The target is a putative cupredoxin-like copper-binding protein from Allobranchiibius, possibly a single domain of it.

Target sequence: MTFTPGTYTFDVKNGGSATHALKIVGPGVDKSTSDIAAGKSATLTVTLKAGTYDVNCPVANHKMLGMDVKIKVA

Starting nanobody (VHH), numbered sequentially along the chain rather than by an antibody scheme: QVQLQESGGGLVQPGGSLRLSCAASGRVSSLDSYSWFRQAPGKEREFVAVAFPGSFVSFYADSVQGRFTVSRDDAKNTVYLQMNSLKPEDTAVYYCAIDVYGRGGDEYTYWGQGTQVTVSA

Modelled complex:
Amino acid sequence: MTFTPGTYTFDVKNGGSATHALKIVGPGVDKSTSDIAAGKSATLTVTLKAGTYDVNCPVANHKMLGMDVKIKVA
Amino acid sequence: QVQLQESGGGLVQPGGSLRLSCAASGRVSSLDSYSWFRQAPGKEREFVAVAFPGSFVSFYADSVQGRFTVSRDDAKNTVYLQMNSLKPEDTAVYYCAIDVYGRGGDEYTYWGQGTQVTVSA
């Protein structure tokens, strides 16, 4: 998934039945939403630089269950 | 290999709605991420939305927040983009993408050919 550098505000929606959160880690960014209950949303504002970011769910073992993707910024 | 085919684009008046579909074939799984990007004439391709594996979490570019909804049907290997309250600035070619992971953690991204969405009075 490829982005351009800039400041982004994401609407993060939890469509599942368990609690989730969204964490973004990479150049100049280490941010997470609070926990998001099933059916609720949160926003996350980050400034992305060129490089690679990990986007994952930090709740319990969800990252290991596949809630982990990479985004590329160029 | 993965192939993606978008459909559902067209001409619509401001305030209208469209639903895009993207059917994936080939080596895909419910653990792959689907996303939507768009490219307007003279502009760089920009992110629109992503549906993470399992459809548990999705996220959207700020410009489409509250108007667009991404969903996926893993039984059909299809992702959807419901676009409501369309504006002229939503005019673009919309691309579906899928991110798949091979052994060793390598990421491969496959892109569709795109479907045109035109919003004009």

All structures and effects described here are predictions from a structural model, and none has been verified by measurement.

With Ser33→Thr, the nanobody's predicted grip on the target neither tightens nor loosens. Serine and threonine at this CDR1 position both merely graze the target's Val69, so the added methyl group seems to find little to do, although the binder's Ser35 gains a contact with target Met1. The starting sequence remains the current lead.

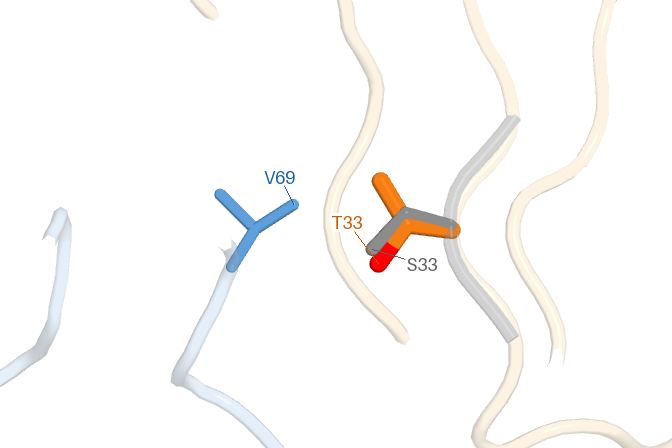
Ser33→Thr beside target Val69, with the old side chain in gray, the new one in orange and target residues in blue, as in all the close-ups. The close-ups each come from a single predicted structure, whose polar contacts are dashed; only those that persist from model to model count as bonds in the text.

The Phe59→Tyr mutant is expected to bind less avidly than the current lead. In CDR2, Phe59 rests against the target's Phe10, Val12 and Leu22, whereas the tyrosine design cannot be placed with confidence. These neighbours are all nonpolar, and a hydroxyl pushed among them would probably shed its water without finding a hydrogen-bond partner. Phenylalanine stays.

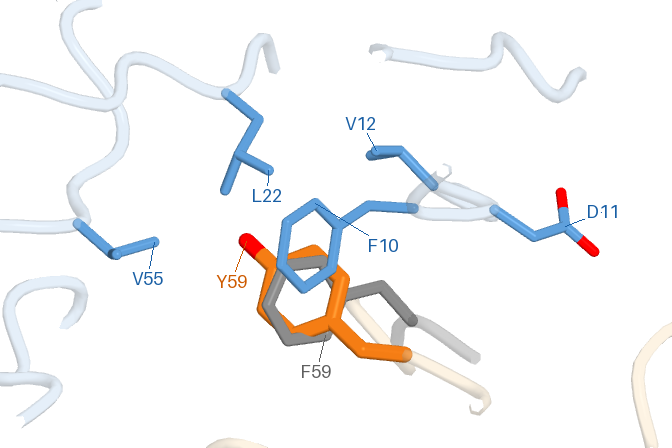
Phe59→Tyr with target Phe10, Asp11, Val12, Leu22 and Val55.

For Ser55→Asp, the prediction is a gain in affinity. The CDR2 serine only brushes target Gly15. Aspartate lies against Gly16 and His20 of the same target loop and forms hydrogen bonds to the backbone of Ser17 and Ala18 and to His20. A carboxylate is well suited to gathering the donors that such a loop exposes, which plausibly outweighs the loss of contact between binder Phe56 and target His20. This design becomes the current lead.

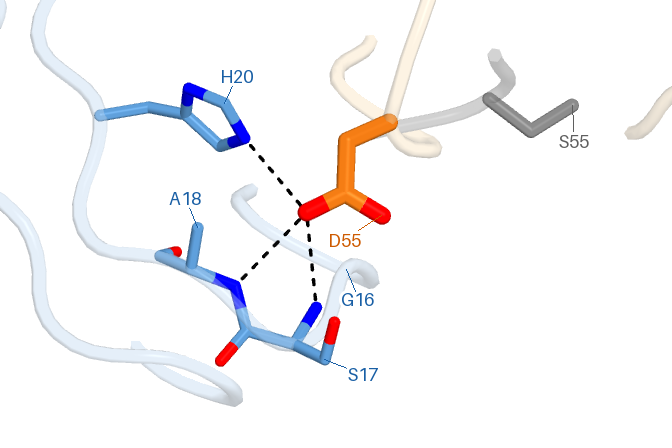
Ser55→Asp with target Gly16, Ser17, Ala18 and His20, the old binder laid onto the new pose.

Following Ser58→Lys, the binder is expected to hold the target less tightly. Ser58, in CDR2, pairs backbone to backbone with target Lys13, and the lysine design has no reliable pose. Lysine could in principle make the same main-chain bond, so the difficulty may lie in bringing a long, positive side chain alongside another lysine. Serine is retained.

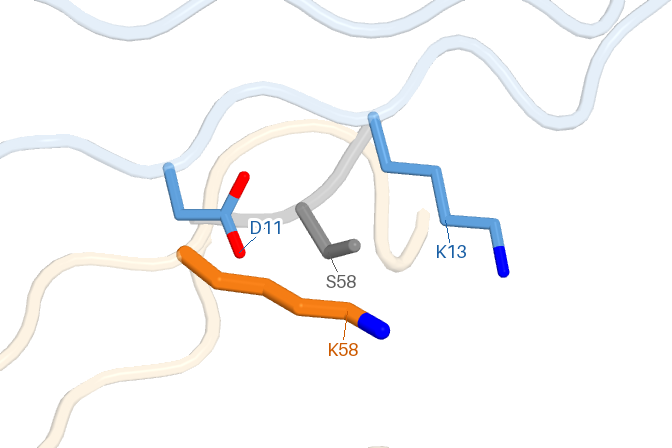
Ser58→Lys with target Asp11 and Lys13.

Asp55→Ala is flagged by the prediction as probably far looser than the current lead. Alanine has no means of making the carboxylate's hydrogen bonds to the target's Ser17, Ala18 and His20, and the model no longer settles on a pose. Together with the weaker result for serine, this suggests that the polar network anchors CDR2. Asp55 is kept.

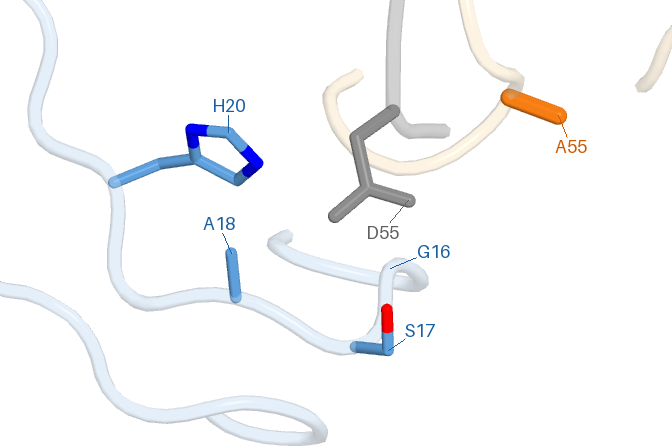
Asp55→Ala with target Gly16, Ser17, Ala18 and His20, the variant laid onto the earlier design's pose.

For Phe52→Asn, the computed call is much worse. In the current lead this CDR2 ring covers target Leu22, Val55, Asn56, Met67 and Val69, a largely hydrophobic surface. With asparagine, the binder's position becomes uncertain. A small polar amide presumably cannot fill the space or bury that surface as the ring does, and the replacement is discarded.

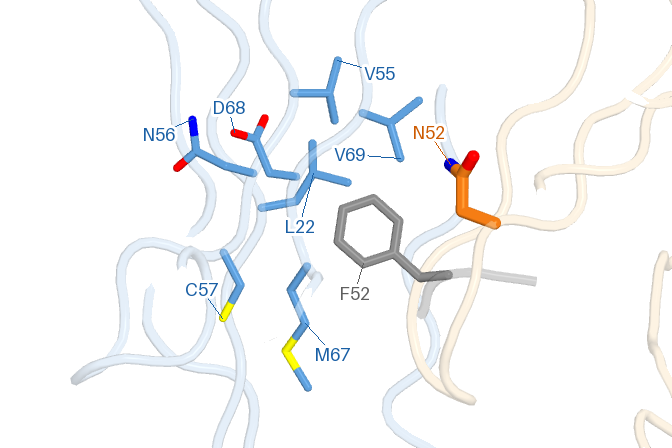
Phe52→Asn with target Leu22, Val55, Asn56, Cys57, Met67, Asp68 and Val69.

With Gly105→Gln, the modelled grip is essentially unchanged. This CDR3 position only skims target Lys70 with either residue, suggesting that it lies at the rim of the interface, where a side chain can point into solvent. Binder Phe56 loses its contact with target Gly16 at no evident cost. The current lead keeps its glycine.

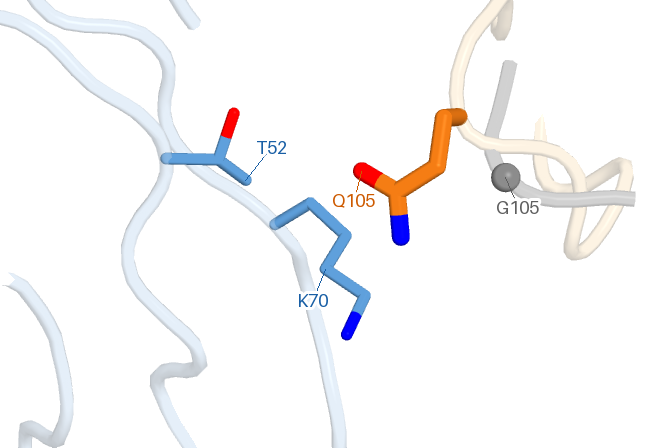
Gly105→Gln with target Thr52 and Lys70, the old binder laid onto the new pose.

The Gly54→Phe mutant is predicted to bind far more avidly than the current lead. Glycine at this CDR2 position hardly reaches target Met67, but the phenyl ring settles against His20, Met67 and the helical residues His62 and Leu65. It appears to fill a vacant site whose histidine rings and nonpolar side chains suit a broad aromatic face. Nearby, binder Phe52 exchanges target Val55 for Asp68, and binder Val57 reaches target Asn14. The design, carrying Asp55 and Phe54, becomes the current lead.

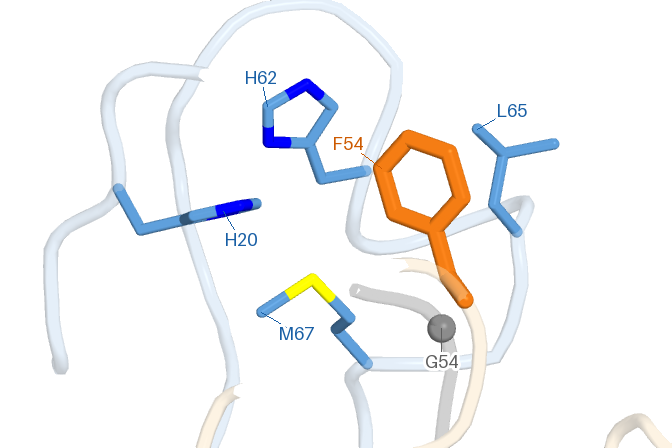
Gly54→Phe with target His20, His62, Leu65 and Met67.

Pro53→Val brings a predicted loss of affinity. The CDR2 proline sits against target Gly66, while valine keeps no stable contact. Farther away, Glu107 in CDR3 loses both its packing and its hydrogen bond with target Lys70. Proline restricts the backbone and may hold the loop in a shape that seats the whole binder well, so it is retained.

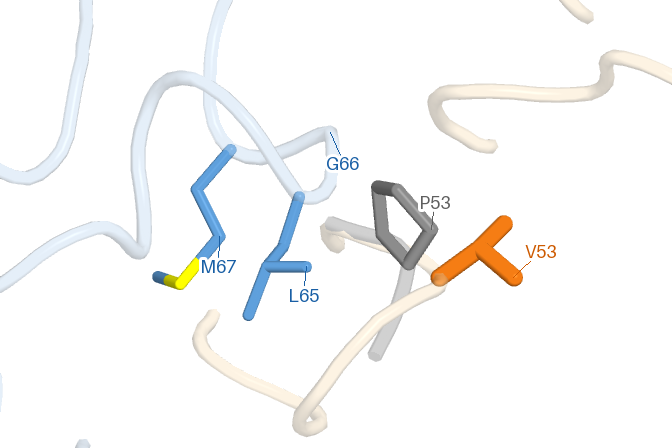
Pro53→Val with target Leu65, Gly66 and Met67.

Following Phe54→Leu, the binder is predicted to attach less tightly. Leucine keeps target Leu65 and Met67 and adds Gly66, but it reaches neither His20 nor His62. Binder Pro53 also loses target Gly66, and Asp55 loses a backbone hydrogen bond with target Gly16. Hydrophobicity alone seems insufficient here, since the longer, flat ring is what spans the site to the histidines. Phe54 stays.

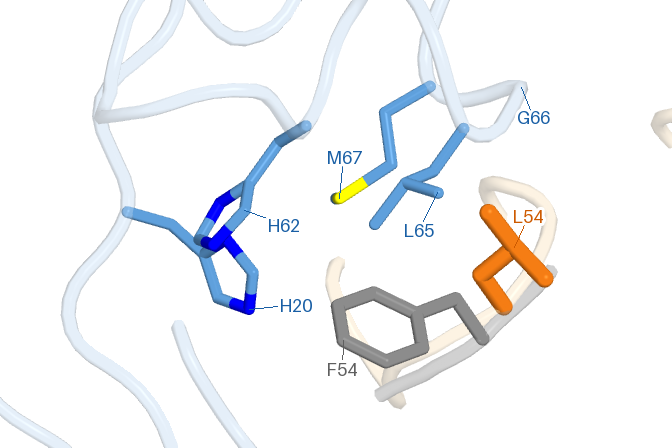
Phe54→Leu with target His20, His62, Leu65, Gly66 and Met67.

Phe56→Trp is predicted to bind more loosely than the current lead. Phe56, in CDR2, lies on target Gly15 and makes a backbone hydrogen bond with it. Tryptophan instead contacts target His20, Val55, Asn56, Cys57 and Met67 and hydrogen-bonds to the backbone of Ala21. The pose shifts, and binder Phe52 leaves target Met67 and Asp68, while Pro53 leaves Gly66. The indole seems to win its new contacts at the expense of a better overall arrangement, and it is not adopted.

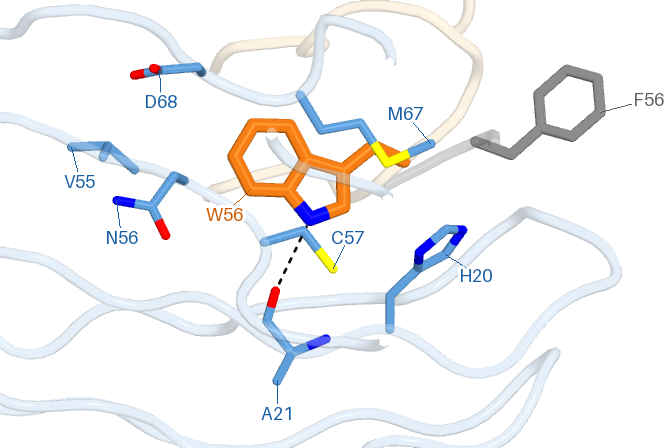
Phe56→Trp with target His20, Ala21, Val55, Asn56, Cys57, Met67 and Asp68, the old binder laid onto the new pose.

For Tyr101→Lys, the computed call is better. The CDR3 tyrosine makes only glancing contact with target Asp68, whereas lysine donates a hydrogen bond to that residue's backbone. The flexible chain probably reaches an acceptor that the rigid ring cannot. Opposite charges may help, although the modelled interaction is not a salt bridge. Binder Ser33, Ser35 and Glu44 also gain contacts with target Val69, Met1 and Thr4, respectively. Lys101 joins Phe54 and Asp55 in the current lead.

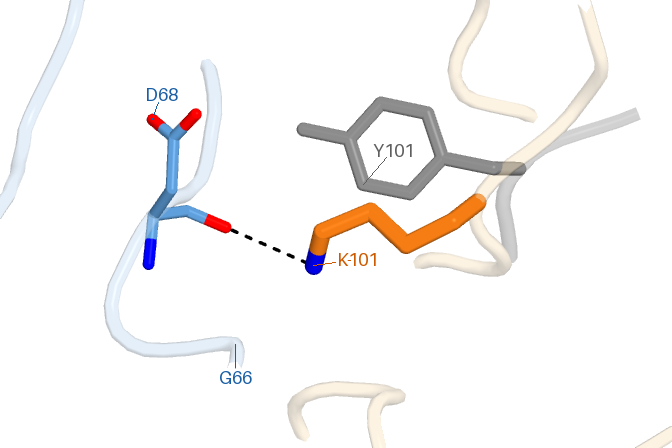
Tyr101→Lys with target Gly66 and Asp68.

With Leu31→Asn, the predicted grip loosens sharply. Both residues at this CDR1 position sit at the very edge of contact with target Leu65 and Gly66, so the contacts do not explain the result. Leucine might support the binder's own loops, but that is conjecture. It remains in place.

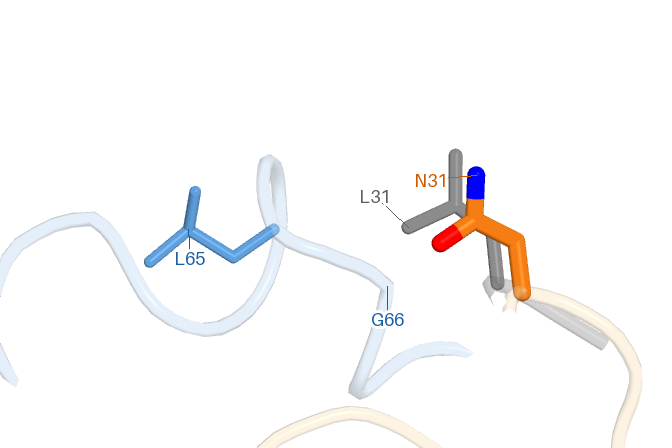
Leu31→Asn with target Leu65 and Gly66.

The Val57→Thr mutant is expected to bind much less avidly than the current lead. Val57, in CDR2, nestles against target Asn14, His20 and Met67, and the threonine design yields no dependable pose. The two side chains have nearly the same shape, which points to polarity as the cause: a hydroxyl replaces a methyl group where it is probably costly to bury. The replacement is dropped.

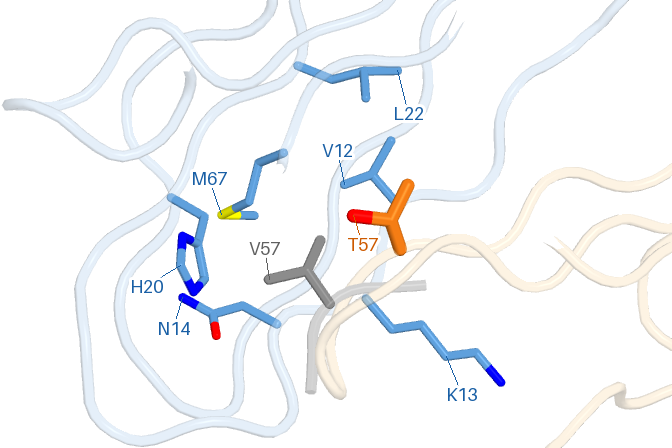
Val57→Thr with target Val12, Lys13, Asn14, His20, Leu22 and Met67.

Phe59→Tyr, now made in the current lead with Phe54, Asp55 and Lys101, gives a large predicted loss of affinity. Phenylalanine contacts target Phe10, Val12, Leu22 and Val55. In a shifted pose, tyrosine keeps only Phe10 of these and turns to Phe3, Tyr8 and Thr9, while the binder's framework residue Phe37 loses target Met1 and Phe3. As in the earlier attempt, the nonpolar pocket seems unable to accommodate the hydroxyl. Phe59 is kept.

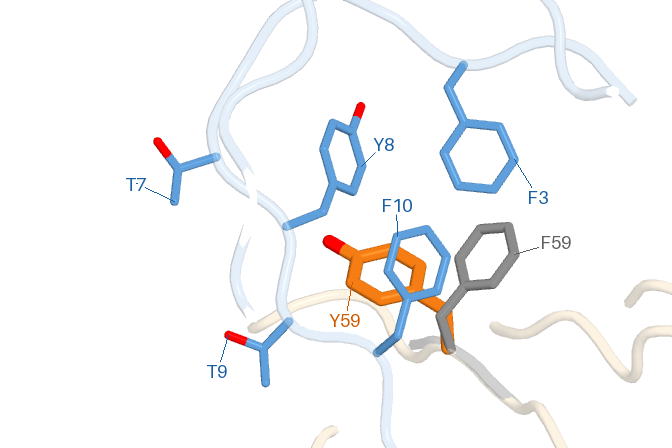
Phe59→Tyr with target Phe3, Thr7, Tyr8, Thr9 and Phe10, the old binder laid onto the new pose.

Following Val57→Ala, the binder is expected to bind far less tightly. Alanine touches target Leu22 but gives up valine's contacts with Asn14, His20 and Met67. Other contacts rearrange as well, including the loss of binder Phe37 from target Phe3. Threonine suggested that this site needs a nonpolar residue, and alanine suggests that it also needs enough bulk to fill it. The current lead is unchanged.

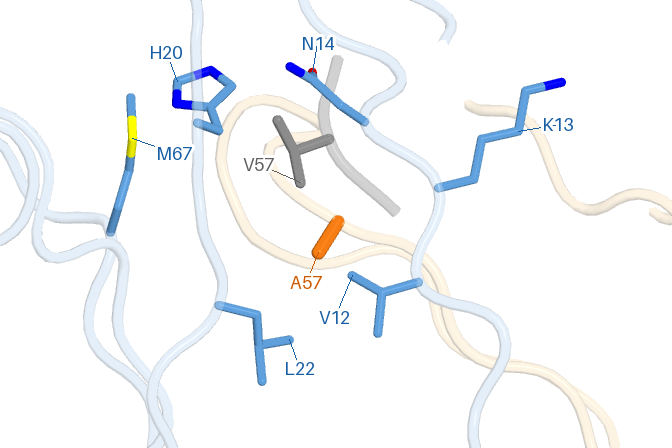
Val57→Ala with target Val12, Lys13, Asn14, His20, Leu22 and Met67.

Val57→Leu is flagged by the prediction as probably tighter than the current lead. Leucine meets the same target residues as valine, Asn14, His20 and Met67, and may simply fill the space among them more completely. Binder Asp55 gains hydrogen bonds to target Ser17 and His20 while losing its backbone bond with Gly16, and binder Tyr60 now reaches target Lys13. A larger, wholly nonpolar side chain fits the pattern set by threonine and alanine. Leu57 is carried forward into the current lead.

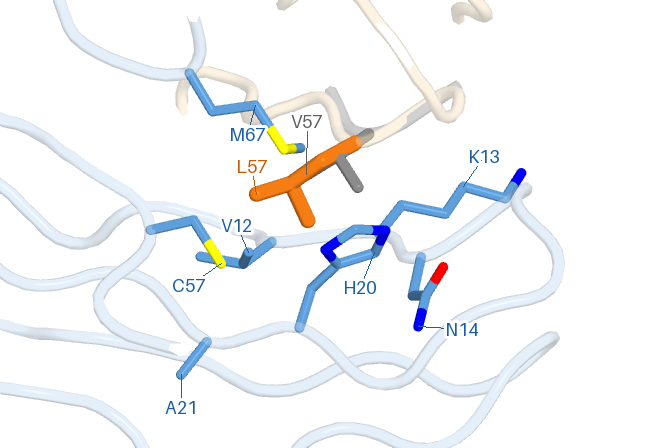
Val57→Leu with target Val12, Lys13, Asn14, His20, Ala21, Cys57 and Met67.

For Phe54→Gly, the computed call is far worse. Restoring the original glycine removes the packing against target His20, His62, Leu65 and Met67 and leaves no lasting contact at this position. The neighbouring binder residue Asp55 also loses a hydrogen bond to target Ser17. Lys101 and Leu57 evidently do not compensate for the missing ring, and Phe54 stays.

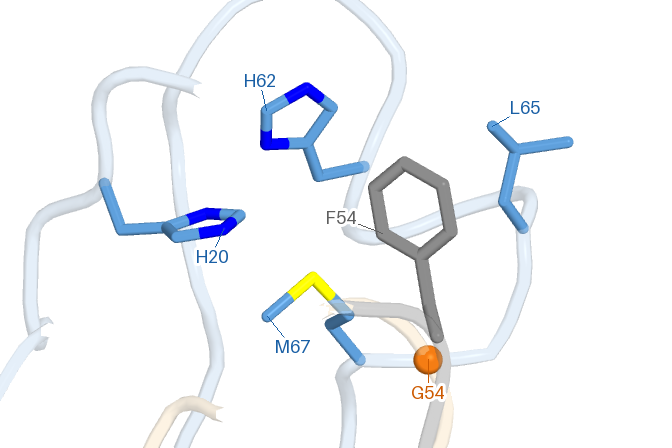
Phe54→Gly with target His20, His62, Leu65 and Met67.

With Ser33→Lys, the modelled grip loosens. Serine only grazes target Gly66, Asp68 and Val69, while lysine lies against Asp68 and Val69 and forms both a salt bridge with Asp68 and a hydrogen bond to its backbone. However, binder Lys101 loses its own bond to that backbone, and binder Phe52 and Asp55 lose their contact with target Val55 and a hydrogen bond to Ser17, respectively. The two lysines may compete for one partner, so that an attractive local interaction costs more than it returns. Serine is retained.

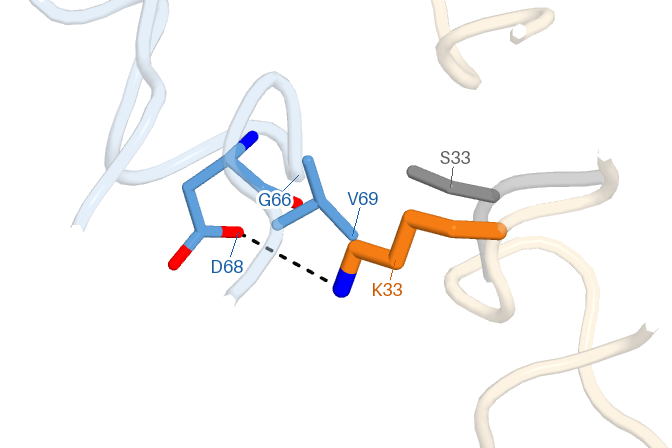
Ser33→Lys with target Gly66, Asp68 and Val69.

The best design overall is Gly54→Phe/Ser55→Asp/Val57→Leu/Tyr101→Lys, which is predicted to bind far better than the starting nanobody and has a confidently modelled interface.

Final sequence: QVQLQESGGGLVQPGGSLRLSCAASGRVSSLDSYSWFRQAPGKEREFVAVAFPFDFLSFYADSVQGRFTVSRDDAKNTVYLQMNSLKPEDTAVYYCAIDVKGRGGDEYTYWGQGTQVTVSA

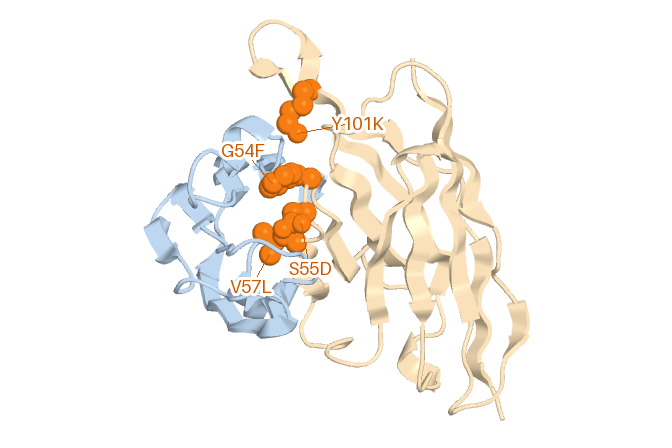
The final complex, with the target in pale blue, the binder in pale orange and the side chains that differ from the start as orange spheres.

Against this target, the predictions favor an interface carried mainly by CDR2. Binder Phe52 and Phe59 cover the hydrophobic surface that includes target Phe10, Val12, Leu22, Val55 and Val69. Position 54 does best with an aromatic ring spanning target His20, His62, Leu65 and Met67, and position 57 with a nonpolar side chain the size of leucine. Position 55 favors aspartate, whose carboxylate can accept hydrogen bonds from the target loop around Ser17, Ala18 and His20. In CDR3, lysine at 101 is preferred for its reach to the backbone of target Asp68.

These residues are supported by backbone hydrogen bonds from binder Phe56, Ser58, Tyr60 and Asp62 to target Gly15, Lys13, Asp11 and Thr9, respectively. Binder Phe37, Phe47 and Val50 cover the target's N-terminal strand, and Asp99, Glu107 and Thr109 bond to the target backbone at Met1 or Lys70. Apart from 56 and 58, these supporting positions are untested.

The predictions argue against polar groups at binder positions 52, 57 and 59, smaller side chains at 54, 55 and 57, tryptophan at 56, and lysine at 58 or, alongside Lys101, at 33. They also favor keeping Pro53 and Leu31, despite their limited contact with the target. Threonine at 33 and glutamine at 105 are tolerated but bring no predicted benefit.